Changing a nanobody against a CBS domain protein

The target is a CBS domain-containing protein from Gammaproteobacteria, and the sequence shown may be just one domain of it. The binding site spans helices, strands and loops, with many arginines beside a patch of nonpolar side chains.

Target sequence: MPKSIEVREYMRTPRTVKHSATVSEAAQVIIENRVSGIVVVDDDGQLVGMLSELDCMQAIVSTVYNGGTPGAEKVKDVMTKDVAVNRPSEDIITVAAEMLKHKHRRRPIVDNGKLVGQISCRQLLRAIKDFGG

Starting nanobody (VHH): EVQLQASGGGLVQAGGSLRLSCAASRSISPEDWLGWYRQAPGKQRELVASIWGESNTYYPDSVKGRFAISRDNAENTVYLQMNSLKPEDTAVYYCNTDNEYDEEFWGQGTQVTVSS

The two are predicted to dock like this:
């Protein structure tokens, strides 16, 4: 029997960096957490952007060509500000289809304007495995 | 590895209150997501509260306004205050967290029974 599974059952810790951090600091988080992107938050923990490893590489390459100090760029200046988000009550298969369509590996989860979690491809695979069980 | 210990369950009359505790074997930081789940016999496990950061809380509609999650970082403990309890809140309650490698850790459950 198919079960309806909602995002809130599988959402977990958002992997984040502060908007005031440098690209060098953000790259370290990306490398250490073995992810291709992270959520950007302000000092209050509110979602303000997304930053991918490609965003970091673009910033570094551009800075080198302009004679600057690579890695010193501010996350807030290079991040994607138009962030696709999902809500805790959304169906997990619907969210997976949206992520595939847009090539997103993770989505921030927002409730009432607040960041409350993250859903990643790994969590989606866990949910799909549980469907089969 | 994180060990979680849930406690505070018991038998209570409808309309009553209980406070559950989830103690962790290591420091809990504001960057840790923590959740309380429940599972009644024959039913799917469901999230009833989560907290990330100091104040980024979430509750499904079935318990919103009746349940409150909080954390005490000095004691490495997360609480679930359950008020206005109903018989449909009867379940085993579990706490859960993850680590930087997305490994999930579940506590042993504590039984909550709400009599009509």
């Amino acid at each position: 029997m198919p079960k309806s599974i909602e995002v809130r059952e599988y959402m977990r810790t958002p992997r984040t960096v502060k908007h005031s951090a440098t690209v060098s600091e953000a790259a370290q988080v990306i490398i250490e957490n073995r992810v291709s992107g992270i959520v950007v938050v302000d000092d209050d923990g509110q979602l303000v952007g997304m930053l991918s490893e490609l965003d970091c590489m673009q910033a570094i390459v551009s800075t080198v060509y302009n004679g600057g100090t690579p890695g010193a760029e501010k996350v807030k200046d290079v991040m994607t500000k138009d962030v696709a988000v999902n809500r805790p009550s959304e169906d997990i298969i619907t969210v997976a289809a949206e992520m595939l369509k847009h090539k997103h590996r993770r989505r921030p989860i927002v409730d009432n304007g607040k960041l409350v979690g993250q859903i990643s491809c790994r969590q989606l695979l866990r949910a799909i495995k549980d469907f089969g069980g | 590895e994180v060990q979680l210990q849930a406690s505070g369950g018991g038998l209570v009359q409808a309309g009553g209150s209980l406070r559950l505790s989830c103690a962790a074997s290591r420091s809990i930081s504001p960057e840790d997501w923590l959740g309380w789940y429940r599972q009644a016999p024959g039913k799917q496990r469901e999230l009833v509260a989560s907290i990330w950061g100091e104040s980024n809380t979430y509750y499904p509609d079935s318990v919103k306004g009746r349940f409150a999650i909080s954390r005490d970082n000095a004691e490495n403990t997360v609480y679930l205050q359950m008020n206005s309890l109903k018989p449909e809140d009867t379940a085993v309650y579990y706490c859960n967290t993850d680590n930087e490698y997305d490994e999930e850790f579940w506590g042993q459950g504590t039984q909550v029974t709400v009599s009509s």

Numbering is sequential along each chain, with no antibody scheme applied. All structures here are computed rather than measured, so read every effect on binding as a prediction.

At the start, the nanobody's CDR1 and CDR2 loops lie against the target's M11 to P14, L115 and V116, while CDR3 faces the target's R12, R15, R122 and R126. Each step changes the nanobody and compares the result with the parent sequence, the best design up to that point.

The first step combines W52Y and Y58H in CDR2 with Y101F in CDR3. W52 rests on the target's P14, T16 and L115. Y58 hydrogen-bonds to the target's R8 and packs against its R8, M11, P88, D111 and V116, while Y101 only grazes the target's R15, R34 and R122. The variant scores far below the parent, and no reliable pose emerges. Smaller rings in CDR2 may cover the target less well, but the changes cannot be judged separately.

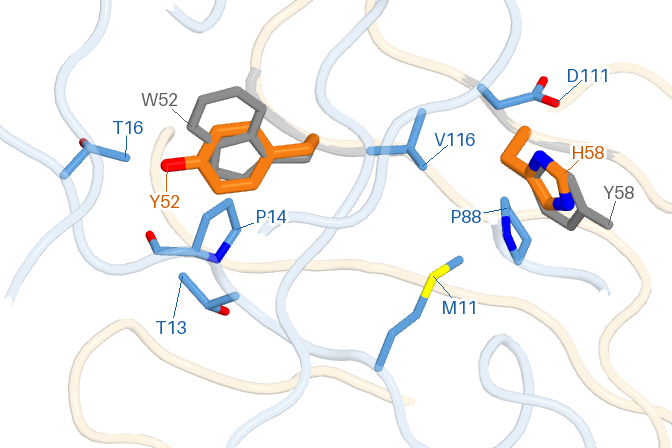
W52Y and Y58H laid onto the parent's pose near the target's P14, P88 and V116, with old side chains gray, new ones orange and target residues blue. Here and below, any dashes link polar atoms that lie close in one sampled model; some don't hold up in repeat predictions, and the text doesn't count them.

Next is T57L, at a CDR2 position that just brushes the target's V116. Predicted affinity is essentially unchanged, and the parent stays. Leucine is as marginal a contact as threonine, so the added nonpolar bulk probably finds little to bury. Elsewhere, the nanobody's Y101 settles against the target's R34, to no evident benefit.

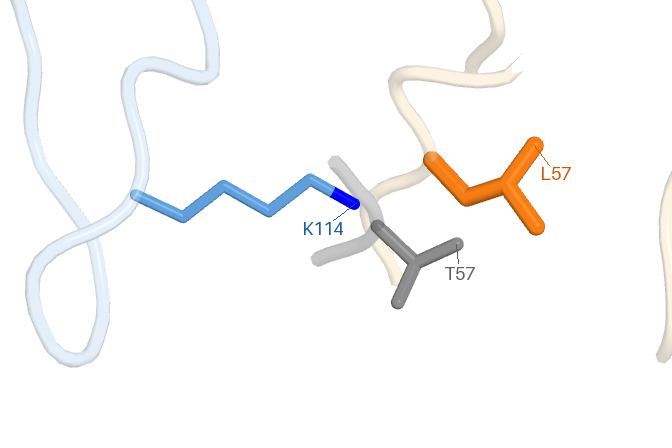
T57L beside the target's K114.

W33H, Y58G and E100D follow together. W33, in CDR1, lies across the target's M11, R12 and T13 and hydrogen-bonds to its T13 and V116 backbone. Y58 covers the target's patch around M11 and P88, and E100 in CDR3 skims the target's R15 and N33. The calculation strongly disfavors this set and cannot place it with confidence. Shrinking one aromatic side chain and deleting another plausibly removes much of the packing.

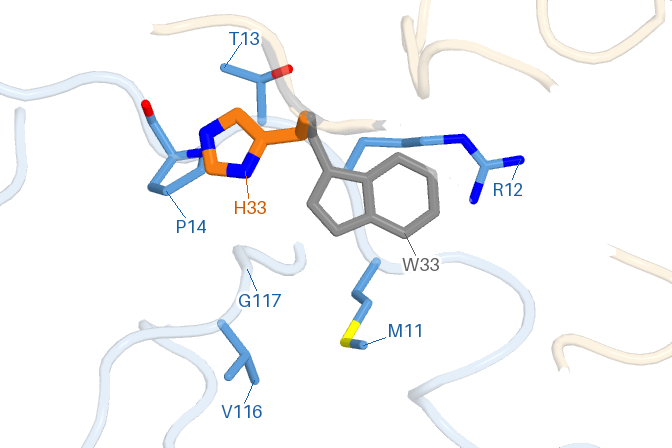
W33H laid onto the parent's pose among the target's M11, R12, T13 and V116.

Y58L is then tried alone, replacing the tyrosine that bonds to the target's R8 and sits among its M11, P88, D111 and V116. Predicted affinity decreases sharply, with no dependable pose. Here the loss belongs to a single position. Leucine is nonpolar but has neither a flat ring nor a hydroxyl, which suggests that hydrophobicity alone is not enough.

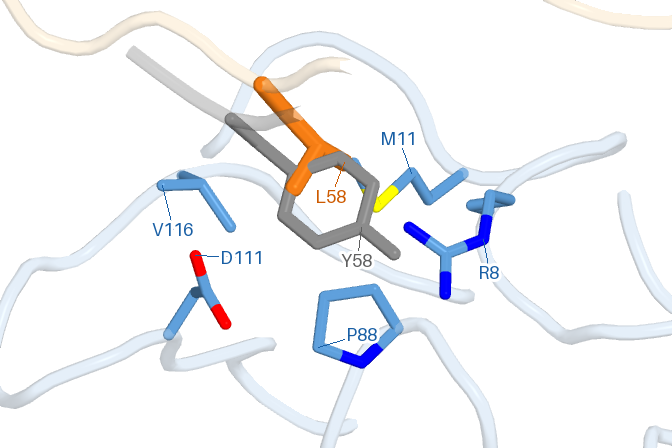
Y58L with the target's R8, M11, P88, D111 and V116.

The next step joins T57I, Y58F and D98R. T57 is peripheral, and Y58 supplies both ring packing and the bond to the target's R8. D98, in CDR3, packs on the target's R12, hydrogen-bonds to its T13 and forms a salt bridge with its R15. This variant scores far below the parent and has no trustworthy pose. Phenylalanine lacks the hydroxyl, and the new arginine brings positive charge toward the target's arginines. Either could be responsible, so the hydroxyl's own value stays unsettled.

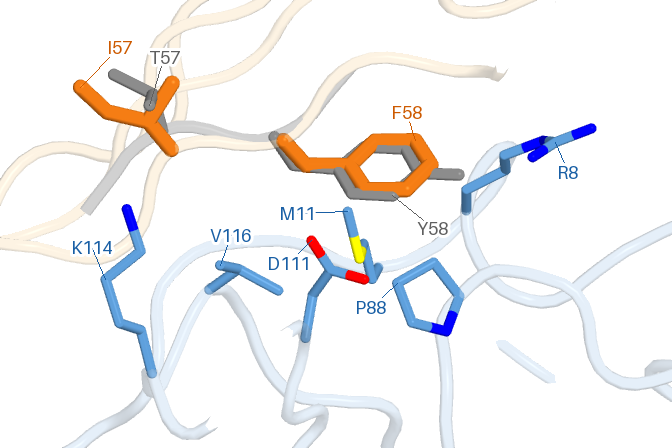
Y58F and T57I laid onto the parent's pose near the target's R8, P88, K114 and V116.

Now S55D in CDR2 is paired with E104D in CDR3. S55 lies at the edge of the target's K114, while E104 forms salt bridges with the target's R12 and R126 and packs on the latter. Predicted affinity increases, and the pair enters the parent sequence. D104 keeps the salt bridges with a shorter side chain, and D55 remains peripheral. The nanobody's D32 gains a salt bridge to the target's R15 and its Y101 packs on the target's R34, although its W33, N56 and N96 give up hydrogen bonds. Extra negative charge may suit this basic surface, but neither change can take sole credit.

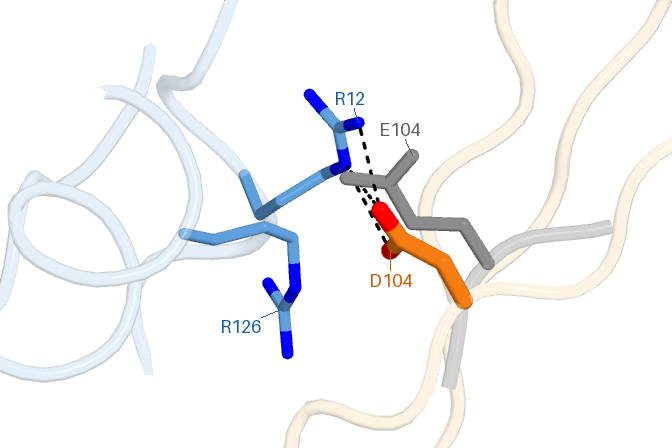
E104D with the target's R12 and R126.

Y58P, N99Y and Y101W are made on this new parent. Y58 still occupies its patch by the target's R8. In CDR3, N99 has a backbone hydrogen bond with the target's R15, and Y101 contacts the target's R34 and R122. The set is heavily disfavored by the calculation, which finds no convincing pose. Losing the tyrosine at 58 could be enough, though proline may also distort the backbone and the larger rings may crowd CDR3.

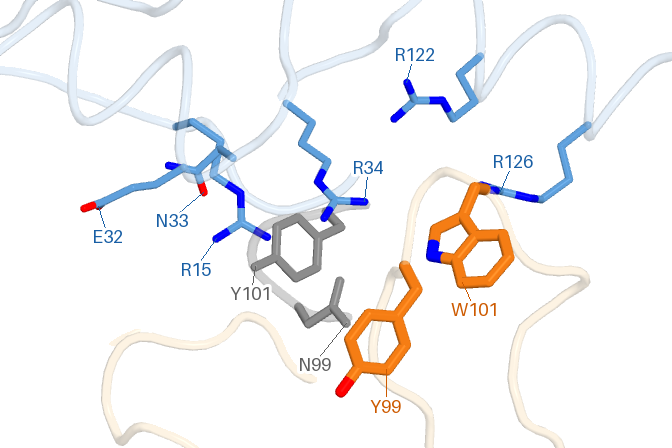
Y101W and N99Y laid onto the parent's pose near the target's R15, R34 and R122.

W33F comes with E100A. W33 covers the target's M11, R12 and T13, and E100 now leans on the target's N33. The variant scores level with the parent and is not kept. F33 reproduces the packing and the backbone hydrogen bond to the target's T13, while A100 merely brushes the target's R15. A smaller aromatic ring appears adequate at 33, at least in this pairing.

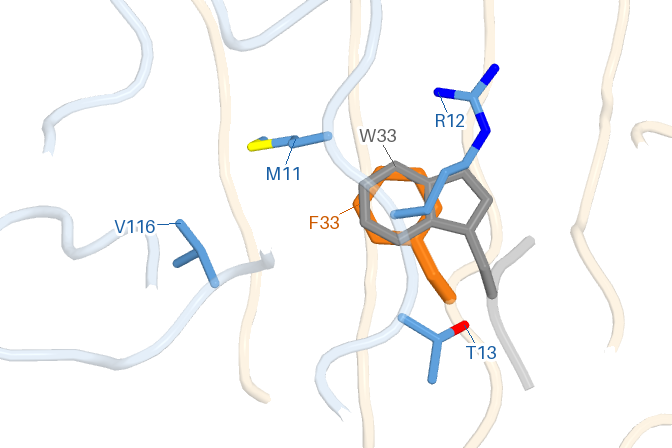
W33F against the target's M11, R12, T13 and V116.

W52L, on its own, replaces the tryptophan resting on the target's P14 and L115. Predicted affinity decreases, so the parent stands. Leucine reaches the same residues and the target's V116 too, and the nanobody's W33 and N56 regain hydrogen bonds to the target's backbone. However, the nanobody's D32 loses its salt bridge and its Y101 leaves the target's R34. The broad indole probably fits this surface better, even though leucine has more neighbors.

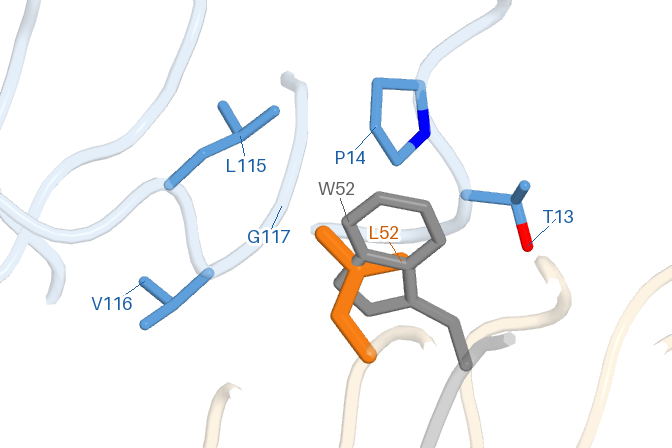
W52L near the target's P14, L115 and V116.

S29P, E100L and Y101N form the next step. S29, in CDR1, makes no lasting contact. E100 packs on the target's N33, and Y101 packs on the target's R34 with a backbone hydrogen bond to its R122. The variant scores above the parent and replaces it. P29 stays off the target, L100 only grazes the target's R15, E32 and N33, and N101 is just as loosely engaged with its R34 and R122. These contacts do not explain the gain. Proline might stiffen CDR1, or removing glutamate might ease repulsion from the target's E32.

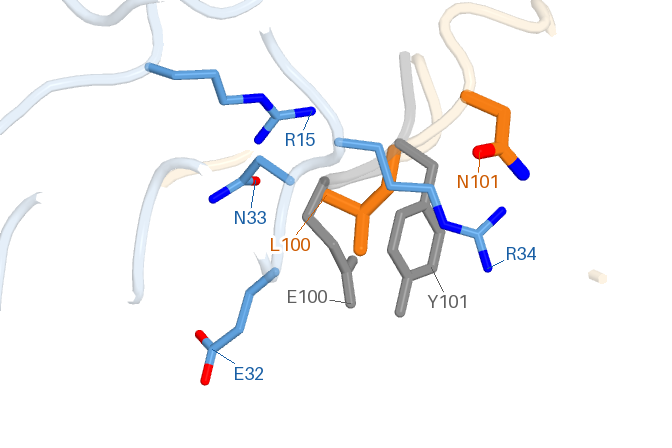
Y101N and E100L near the target's R15, E32, N33 and R34.

W33L, N56F and D98R are then combined. W33 lies on the target's M11 to T13, N56 in CDR2 hardly reaches the target's L115, and D98 packs on the target's R12 and hydrogen-bonds to its T13. Predicted affinity decreases steeply, and the pose becomes uncertain. Losing the ring at 33 and reversing the charge at 98 are both plausible causes.

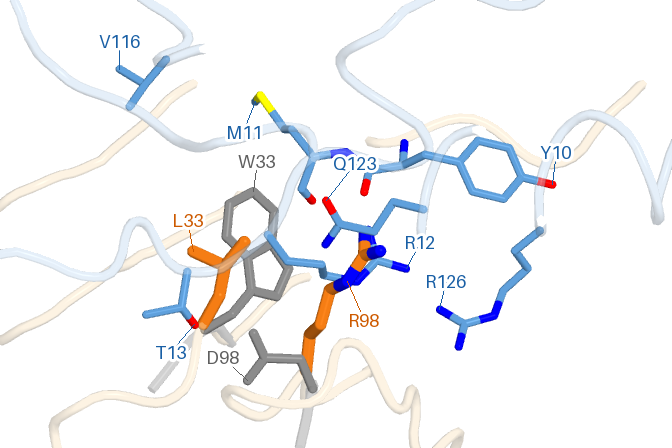
W33L and D98R laid onto the parent's pose near the target's M11, R12, T13 and R126.

Another step brings D32Y, W33T and L100V. In CDR1, D32 has its salt bridge to the target's R15 and W33 spans the target's M11 to T13, while L100 sits at the rim. The calculation strongly disfavors the trio and gives no reliable placement. Threonine probably covers too little of what tryptophan did, and the lost charge pair may add to the cost.

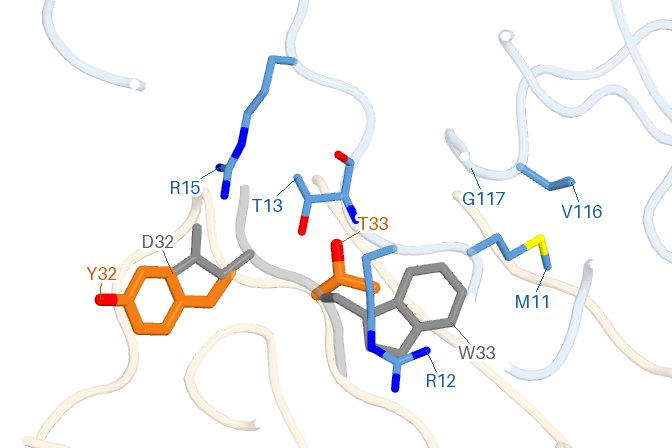
W33T and D32Y laid onto the parent's pose near the target's M11, R12, T13 and R15.

W33L and Y58D change the aromatic residues that pack on the target's M11, the first also touching its R12 and the second its R8 and D111. The result scores far below the parent, without a credible pose. Aspartate might pair with the target's R8, but it would also put negative charge on a partly nonpolar patch beside the target's D111.

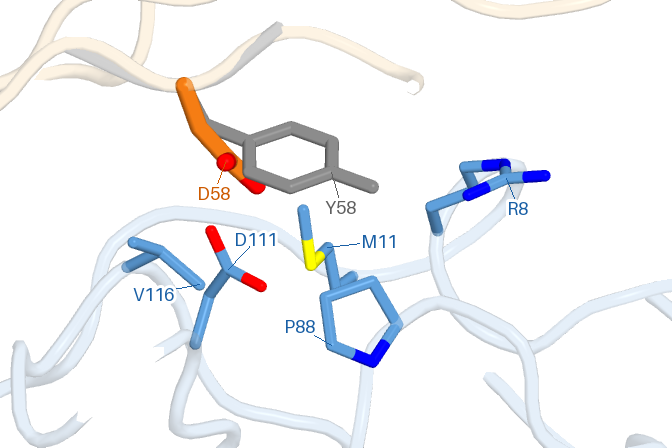
Y58D laid onto the parent's pose among the target's R8, M11, P88, D111 and V116.

P30I changes a CDR1 residue with no persistent target contact. Predicted affinity increases greatly, and I30 joins the parent sequence. Isoleucine does not engage the target either, but other contacts shift. The nanobody's E31 gains a backbone hydrogen bond with the target's T13, and its W52 now packs on that threonine and bonds to the target's V116 backbone. In exchange, the nanobody's D32 leaves the target's R15, its W33 stops packing on the target's T13, and its W52 leaves the target's T16. Removing proline's backbone constraint likely lets CDR1 settle differently.

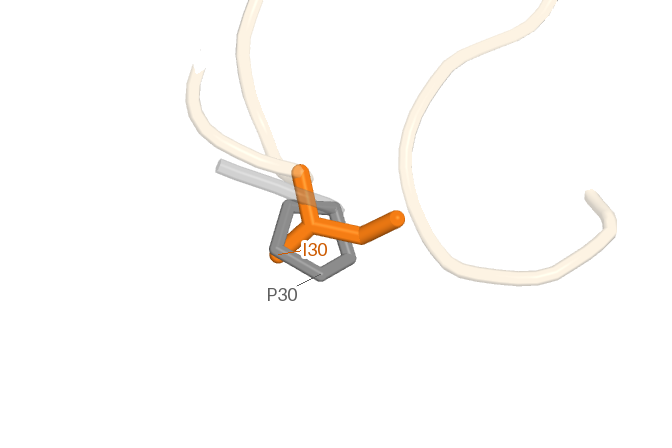
P30I, with no target residue close enough to be drawn.

L100Y, N101E and D104S all fall in CDR3. L100 now packs on the target's R15 and bonds to it through the backbone, N101 skims that arginine, and D104 has a salt bridge with the target's R126. Predicted affinity holds about steady, and the parent is retained. Y100 packs on the target's N33 and E101 pairs with its R34, while S104 loses the salt bridge and the nanobody's framework Q44 leaves the target's K3. The gains and losses may simply cancel.

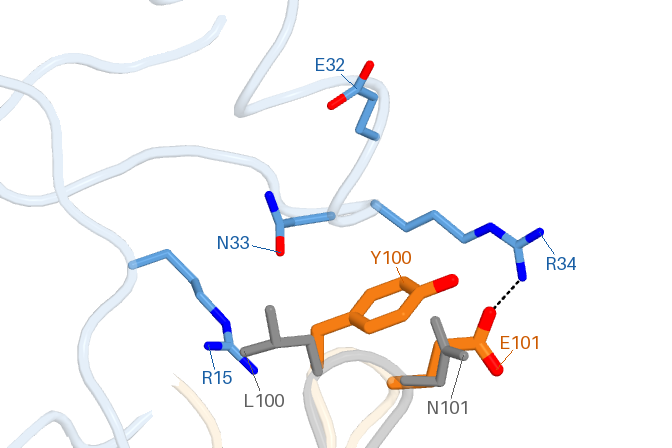
L100Y and N101E near the target's R15, E32, N33 and R34.

The best design overall carries S29P, P30I, S55D, E100L, Y101N and E104D. It scores far above the start, and its modeled interface is confident.

Final nanobody: EVQLQASGGGLVQAGGSLRLSCAASRSIPIEDWLGWYRQAPGKQRELVASIWGEDNTYYPDSVKGRFAISRDNAENTVYLQMNSLKPEDTAVYYCNTDNLNDEDFWGQGTQVTVSS

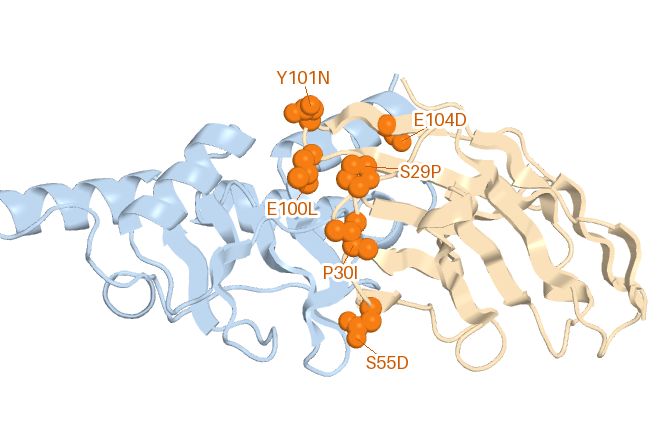
The final complex, with the target pale blue, the nanobody pale orange and side chains that differ from the start as orange spheres.

For this target, the predictions favor a binder with an aromatic core. Keep tyrosine at 58, against the target's R8, M11, P88 and V116: every variant lacking it scores far lower, although only leucine is tested alone. Tryptophan is favored over leucine at 52, over the target's P14 and L115. At 33, tryptophan or phenylalanine suits the target's M11 and R12, while smaller residues appear only in strongly disfavored combinations.

Beside that core, the models favor acidic CDR3 residues, with D98, D102 and D104 meeting the target's R12, R15, R122 and R126. Arginine at 98 looks best avoided, though it is never tested alone. The nanobody's framework Y37, L47 and K64 also meet the target, at its R12, R8 and D111 respectively, but are never varied. Nanobody positions 55, 57, 100 and 101 appear more forgiving. Finally, the calculation much prefers isoleucine to proline at 30, so residues that may shape a loop deserve attention even when they do not touch the target.